Scientist: The target is acyl carrier protein from Pseudomonadota: MTNEEQSRTDIRRFVLEDLLLNDAASMPKDDESFLDTGTIDSTGVLEIVMFLEQSYKFKVLDRELVPENLDSIDRLVDFVKRKTHAA

The starting nanobody, numbered sequentially along its chain, is: QVQLVESGGGSVQAGGSLRLSCAASGRTSSLAGTAWFRQAPGKERENVAVIYFFLGLTYYAESVKGRFTISRDNAKNTVYLQMNSLKPEDTAVYYCAAFDSDGPGDSDGGDPDYWGQGTQVTVSS

Predicted starting complex, target first:
Amino acid sequence: MTNEEQSRTDIRRFVLEDLLLNDAASMPKDDESFLDTGTIDSTGVLEIVMFLEQSYKFKVLDRELVPENLDSIDRLVDFVKRKTHAA
Amino acid sequence: QVQLVESGGGSVQAGGSLRLSCAASGRTSSLAGTAWFRQAPGKERENVAVIYFFLGLTYYAESVKGRFTISRDNAKNTVYLQMNSLKPEDTAVYYCAAFDSDGPGDSDGGDPDYWGQGTQVTVSS
């Protein structure tokens, strides 16, 4: 499993189990906006950020709290890839 | 590639109010947030307030908490600073500044990427 496939699996699990409390019918597709679909609110996005910081050992700066980094599973996976490969 | 233009400065008596505006143009889609800074004569420039756009997080200097409010009008690409209960020590040049999401730094205290030219606020006794 690639590092990207691993982080996608980890992120999907966190969203489903911790934020959606196993309500699979509410689970967004990987390319769907959390806030546009209303499945996860801004508080939930901050919980995802804390999960990422703990799981992947990086700090998320306030300026990095943008939709391009955080507003879907695809964007979160890409963001983790960028943060863990940054020099 | 981002231009910031401040307006709304002027003179006011202590206890009064002013509203500053910061209009952003150019490649604004990469901006994560906007801040207001001020610099009084002979003093270091200081951060007054910050708004981060995606989650709506705001921050204020202790000296202005409860008196100043930062806000954003997404439709106009404009950020405001409502300044109430003004004091003579609020007299300064106020600068609008913005943070690029790709900007440098490993902390939230990093320097803004874009700056406006400033607008004078004068509060008389």

Colleague: All structures and binding effects here are computed, not measured, and may be mistaken.

Scientist: How does D100H, in the binder's CDR3, alter the interaction with the target?

Colleague: The predicted interaction is diminished. D100 only grazes target R63, and with histidine there the binder has no reliable pose. Losing a negative charge near that arginine may matter, or aspartate may help shape the loop. The starting design remains the baseline.

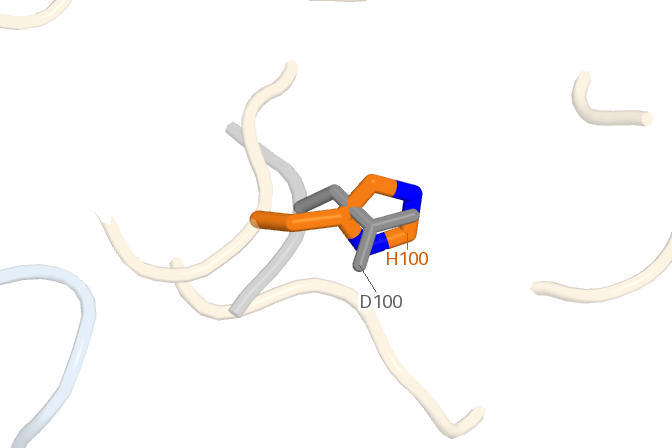
D100H laid onto the earlier pose, with the old side chain gray and the new one orange; target residues, blue in these close-ups, are too distant to be drawn. Only one of the repeated predictions is pictured each time, with dashes for its possible hydrogen bonds; the description keeps to bonds found in a majority of the models.

Scientist: Is F99L+G109F, both in CDR3, predicted to strengthen or weaken binding?

Colleague: It is predicted to strengthen it, and becomes the baseline. F99 barely reaches target R63, whereas L99 packs against both D62 and R63. F109 brushes D62, where glycine had no steady contact. Binder Y52 gains a hydrogen bond to D62 and contact with target L65, and binder G103 gains a backbone hydrogen bond to R63. Binder L55 loses L65, and binder D111 loses its backbone bond to R63. Leucine may fit better than a rigid ring, but this step cannot separate the substitutions.

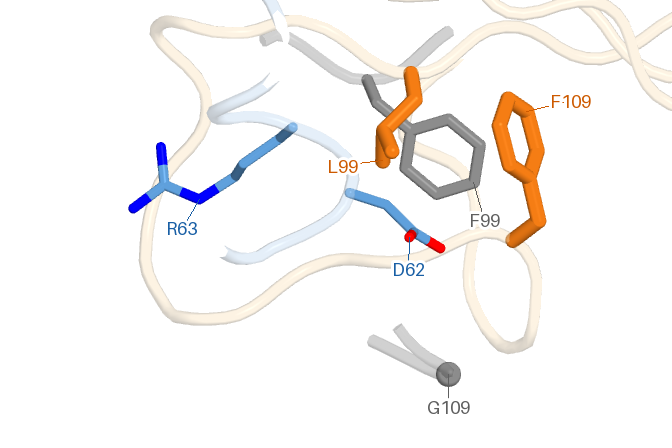
F99L+G109F with target D62 and R63.

Scientist: Is the binder worse than the baseline after D108G, also in CDR3?

Colleague: No, it is predicted to bind better, so G108 is carried forward. D108 lay against target D62, putting like charges together, while glycine hardly touches it. Binder D100 gains a backbone hydrogen bond to target R63 and binder D113 a salt bridge with it, though binder Y52 loses target L65. Relief of repulsion and a more flexible loop are both plausible causes.

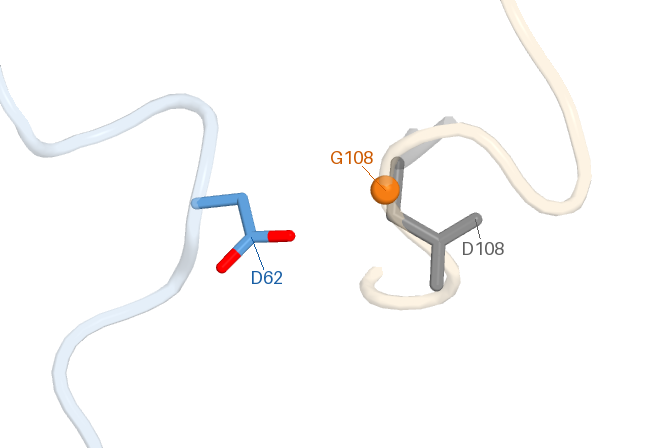
D108G with target D62.

Scientist: What impact does F54W+D102G have on binding strength?

Colleague: Predicted strength is essentially unaffected, so the baseline stays. In CDR2, F54 rests on a largely hydrophobic target patch of L35, V45, L65, V66, P67, L70 and D71. Tryptophan covers the same residues, suggesting that either ring suits it. Position 102, in CDR3, has no steady target contact before or after.

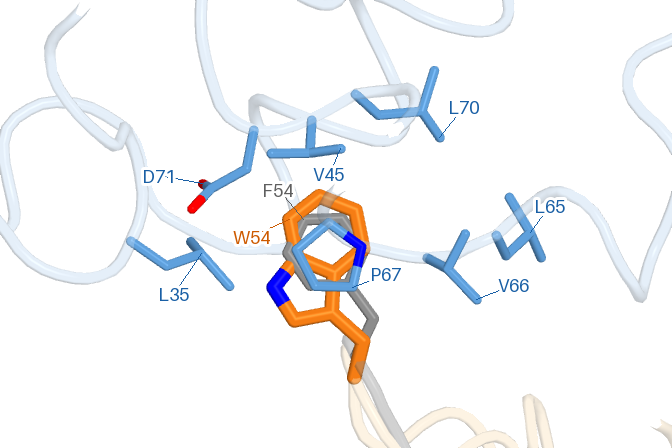
F54W with target L35, V45, L65, V66, P67, L70 and D71.

Scientist: Tell me plainly whether Y52F+F54D, in CDR2, helps or harms.

Colleague: It harms predicted binding badly, leaving no reliable pose, and is dropped. Y52F removes the hydroxyl that can hydrogen-bond to target D62. F54D replaces the ring on the hydrophobic patch with a charge that is costly to bury, close to target D71. Either could account for the loss.

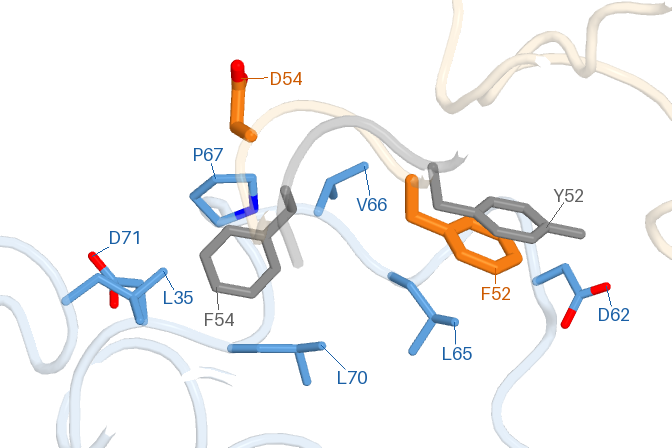
Y52F+F54D with target residues including L35, D62, L65, L70 and D71.

Scientist: What does L55F, in CDR2, do to the interaction?

Colleague: It diminishes the modelled interaction, so leucine stays. L55 sits against target S42, V45 and L46. Phenylalanine keeps V45 but shifts onto L35, I40, L65, V66 and L70. Binder Y52 gains L65, while binder F54 loses L35, L65 and L70. The neighboring rings appear to compete for one patch, so the new contacts come at the expense of existing ones.

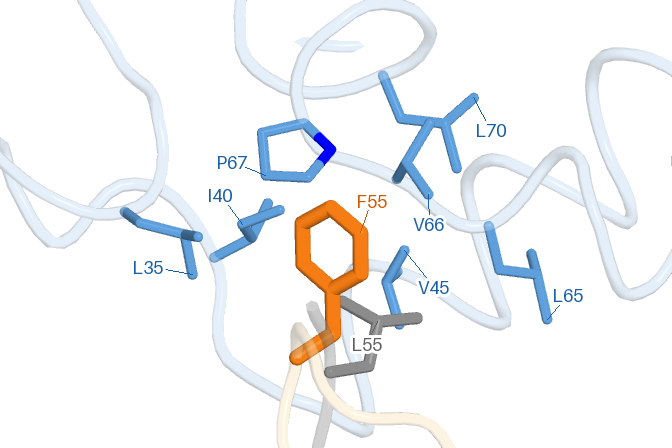
L55F with target residues including L35, I40, V45, L65 and L70.

Scientist: Should F54S+L57Y+G108H strengthen or weaken binding?

Colleague: It is predicted to weaken it greatly, and is not kept. No dependable pose emerges. Serine is too small and polar to cover the patch as F54 does, tyrosine adds bulk where CDR2's L57 meets target L46, and histidine replaces the flexible glycine near target D62. Losing the ring at 54 is a likely cause, but it is not isolated.

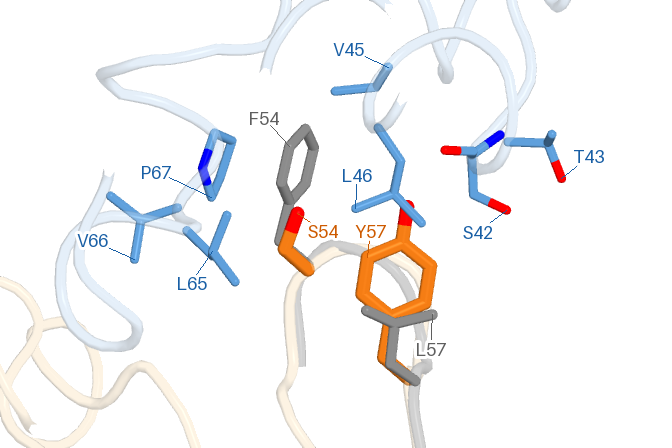
F54S and L57Y laid onto the earlier pose, with target residues including S42, V45, L46, L65 and V66.

Scientist: Does G103N+D106T, in CDR3, make a worse binder than the baseline?

Colleague: Yes, a much worse one in the predictions, so the baseline holds. G103 makes a backbone hydrogen bond to target R63, but asparagine only skims that residue, and binder P104 loses its own backbone bond to it. D106 packs against target L61, whereas threonine just brushes L61 and R63. The loop seems to lose the shape that holds the arginine, through either substitution or both.

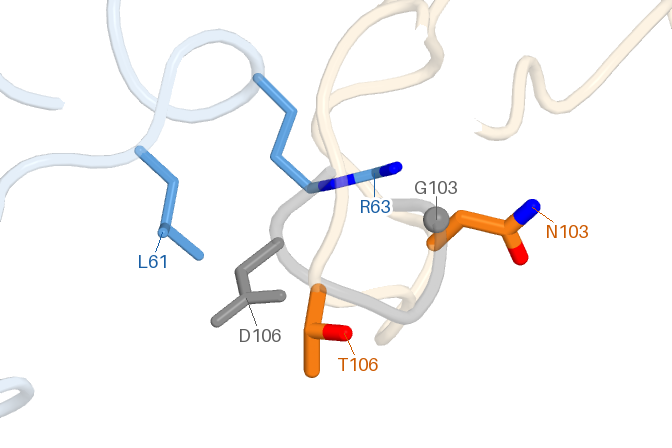
G103N+D106T with target L61 and R63.

Scientist: How does A32V+F54W+P104Y affect binding strength?

Colleague: Predicted strength increases, and this becomes the baseline. In CDR1, V32 packs against target R63 as alanine did, with more nonpolar surface to offer. W54 covers the same patch as F54, and Y104 keeps proline's backbone hydrogen bond to R63. Binder Y52 regains target L65, while binder L55 loses target L46 and binder S101 loses target V66. The contacts change too little to show which substitution is responsible.

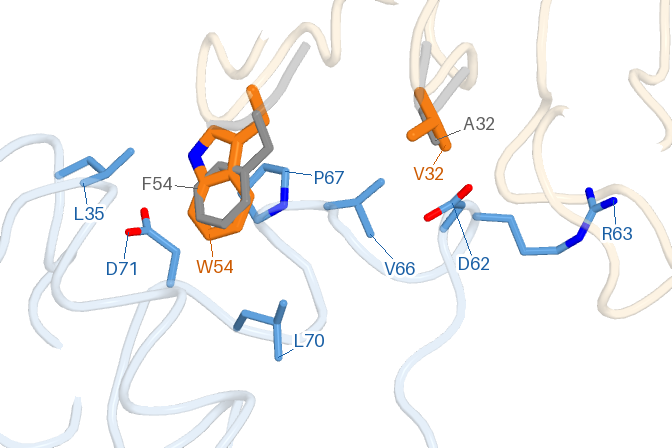
A32V and F54W with target residues including L35, R63, V66, P67 and L70.

Scientist: Does V32A+L57I+D102G help or harm?

Colleague: It harms predicted binding and is set aside. A32 still meets target R63, I57 meets target L46 as leucine does, and position 102 still has no steady contact. Binder L55 and S101 recover target L46 and V66, respectively, while binder Y52 loses target L65. These small shifts point to no single cause.

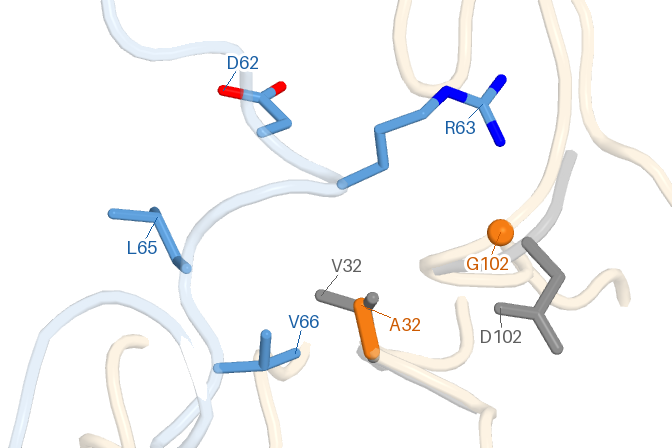
V32A and D102G with target D62, R63, L65 and V66.

Scientist: How does V32A alone alter the interaction?

Colleague: The computed interaction is diminished, so V32 stays. Both side chains touch target R63, and alanine even lets binder L55 and S101 regain their contacts. This step isolates a benefit from valine, probably because its extra methyl groups fit more snugly against the nonpolar stem of the arginine.

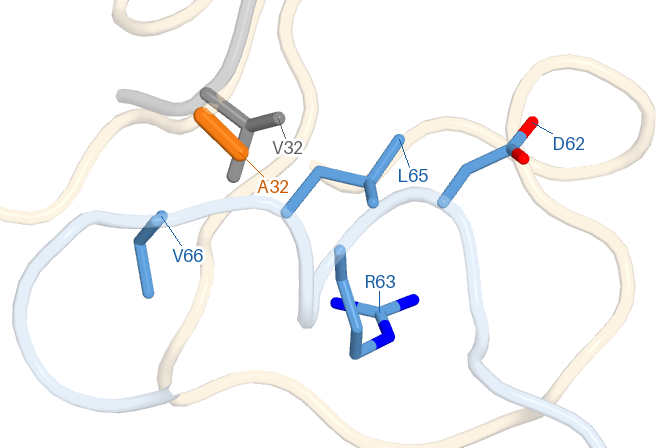
V32A with target D62, R63, L65 and V66.

Scientist: Is L99F expected to strengthen or weaken binding?

Colleague: It is expected to weaken it sharply, so leucine is retained. L99 packs against target D62 and R63, while phenylalanine makes no steady target contact. Binder Y52 loses target L65 and binder D106 loses target L61, although binder V32 picks up target V66 and binder L55 picks up target L46. The ring apparently cannot settle where leucine does, which suggests that F99L contributed to the earlier gain.

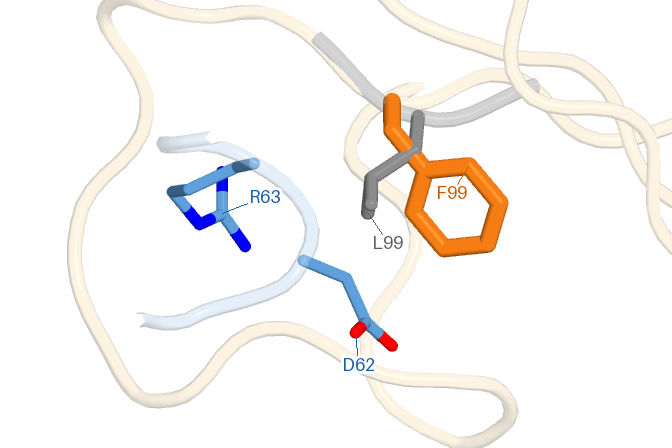
L99F with target D62 and R63.

Scientist: Is the binder worse than the baseline after V32A+L57I?

Colleague: Yes, it is predicted to bind worse, and neither substitution is kept. Positions 32 and 57 still touch target R63 and L46, respectively. Binder L55 gains L46, and binder Y52 loses target L65. Since V32A is unfavorable alone, it could explain this result without any cost from isoleucine.

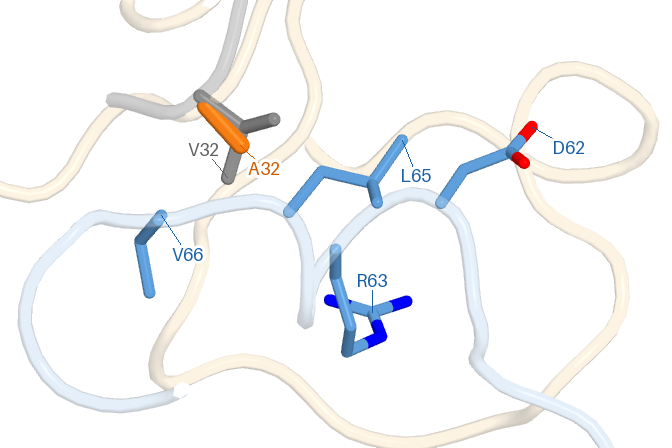
V32A with target D62, R63, L65 and V66.

Scientist: What is the impact of G108S on binding strength?

Colleague: Predicted strength decreases, so glycine stays. Both residues barely reach target D62, and binder G103 even gains a backbone hydrogen bond to target R63, so the contacts don't explain the loss. Glycine outdoes neutral serine as well as aspartate, hinting that its backbone freedom or small size matters beyond charge.

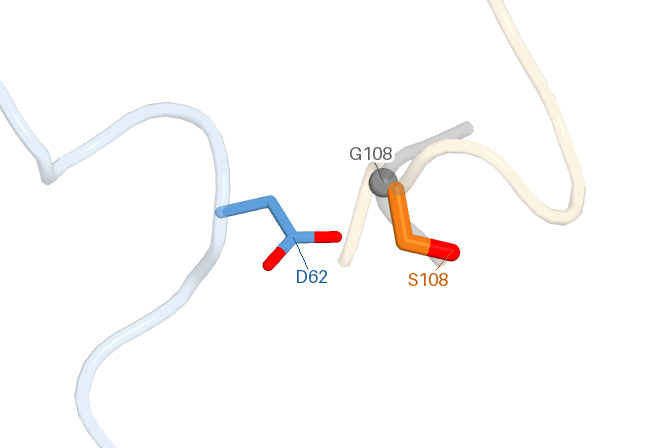
G108S with target D62.

Scientist: Plainly, does T34M+L57I help or harm?

Colleague: Neither, really, according to the predictions, and the baseline is unchanged. Position 34, in CDR1, has no steady target contact with either side chain. I57 keeps the contact with target L46, and binder F109 gains a backbone hydrogen bond to target D62 without evident benefit. Leucine and isoleucine, alike in size and hydrophobicity, look interchangeable here.

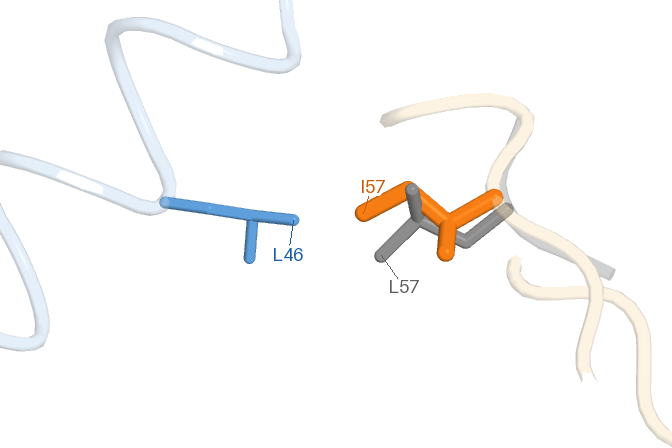
L57I with target L46.

Scientist: How does L99R+G105Y, in CDR3, change the interaction?

Colleague: The predicted interaction is greatly diminished, with no trustworthy pose, so the pair is dropped. Arginine puts a positive charge where L99 packs against target D62 and R63, and although it might attract the former, it could repel the latter. Tyrosine may crowd the loop where G105 makes a backbone hydrogen bond to R63. Their effects cannot be separated.

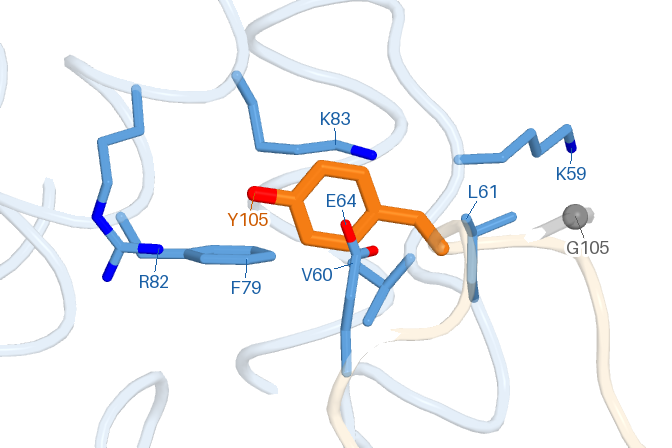
G105Y laid onto the earlier pose, with target residues including K59, V60, L61, E64 and F79.

Scientist: Would L55W+L99Y+G103W strengthen or weaken binding?

Colleague: It is predicted to weaken it severely, and the baseline stands. Large rings replace L55 against target S42 and V45, L99 against target D62 and R63, and G103 at the edge of R63. No convincing pose results. Phenylalanine is already unfavorable at both 55 and 99, so poorly fitting rings are a reasonable explanation.

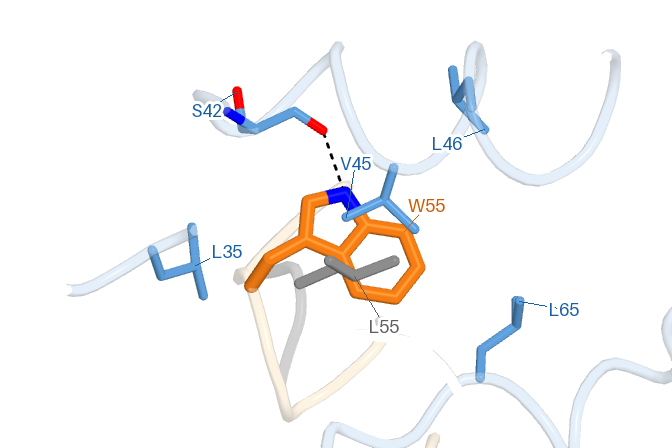
L55W with target L35, S42, V45, L46 and L65.

Scientist: Does F53L, in CDR2, leave the binder worse than the baseline?

Colleague: No, it is predicted to bind about the same, and F53 stays. Neither residue makes steady contact with the target. Despite lying between binder Y52 and W54, this side chain seems to contribute little to the interface.

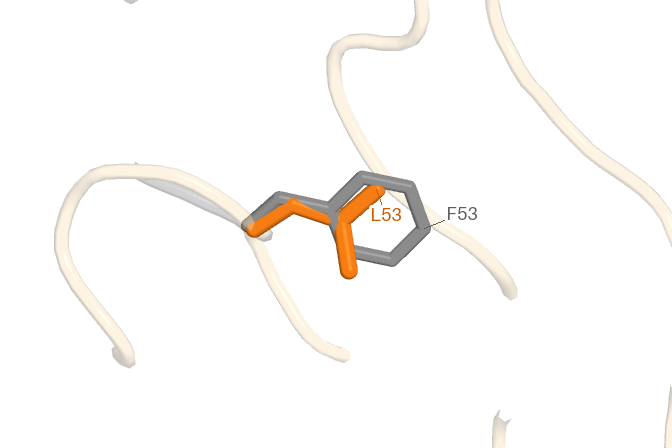
F53L, with no target residue near enough to be drawn.

Scientist: What does L55V+L57I+F109M do to binding strength?

Colleague: Predicted strength falls steeply, so none of these is carried forward. V55 makes a backbone hydrogen bond to target S42 but loses leucine's packing against S42 and V45. I57 still meets target L46, and M109 grazes target D62 as phenylalanine does. Valine may be too short for its site, though a role for F109 in supporting CDR3 cannot be excluded.

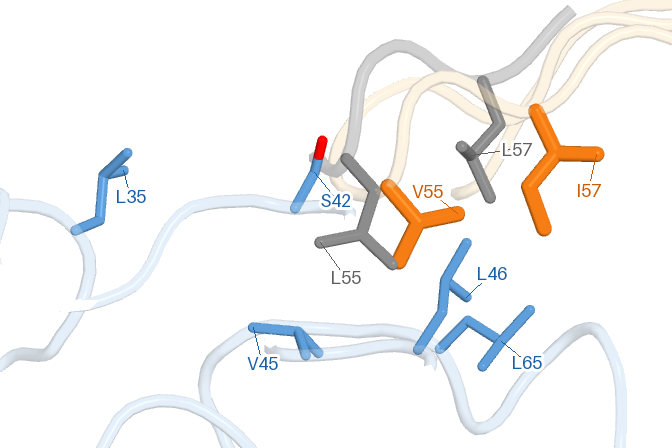
L55V and L57I with target L35, S42, V45, L46 and L65.

Scientist: Which design is best overall?

Colleague: The baseline carrying A32V+F54W+F99L+P104Y+D108G+G109F. It has a confidently modelled interface and is predicted to bind far better than the start: QVQLVESGGGSVQAGGSLRLSCAASGRTSSLVGTAWFRQAPGKERENVAVIYFWLGLTYYAESVKGRFTISRDNAKNTVYLQMNSLKPEDTAVYYCAALDSDGYGDSGFGDPDYWGQGTQVTVSS

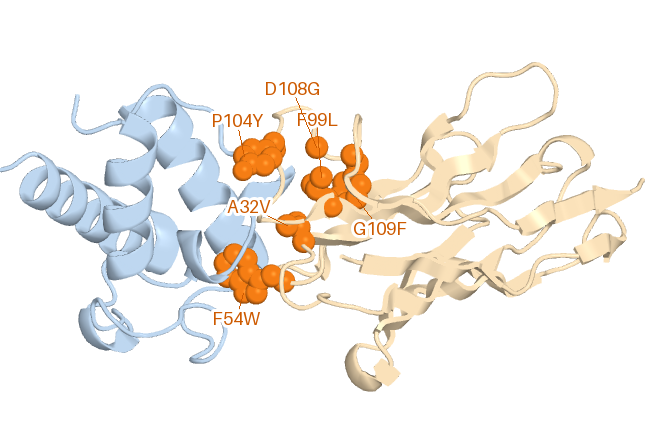
The whole final complex, with the target pale blue, the binder pale orange and side chains that differ from the start as orange spheres.

Scientist: What does this target want from a binder?

Colleague: The predictions favor covering its hydrophobic patch while surrounding its D62 and R63. For the patch, they favor an aromatic ring at binder position 54, either tryptophan or phenylalanine. Beside it, they favor leucine at 55 against target S42 and V45, and leucine or isoleucine at 57 against target L46.

Around the charged pair, they favor medium-sized aliphatic side chains on the binder, with valine at 32 and leucine at 99. The binder's Y52 hydrogen-bonds to D62 and its D113 forms a salt bridge with R63. Its D100, Y104 and G105 make backbone hydrogen bonds to R63, while its D106 rests on target L61. Glycine is preferred at 108, and is probably worth keeping at 103 and 105.

The predictions argue against rings at 55 or 99, alanine at 32, histidine at 100, and aspartate or serine at 108. Small polar or charged residues at 54 and valine at 55 also look unfavorable, though they appear only alongside other substitutions. The changes tried at 34, 53 and 102, which lack steady target contact, offer no evident predicted gain.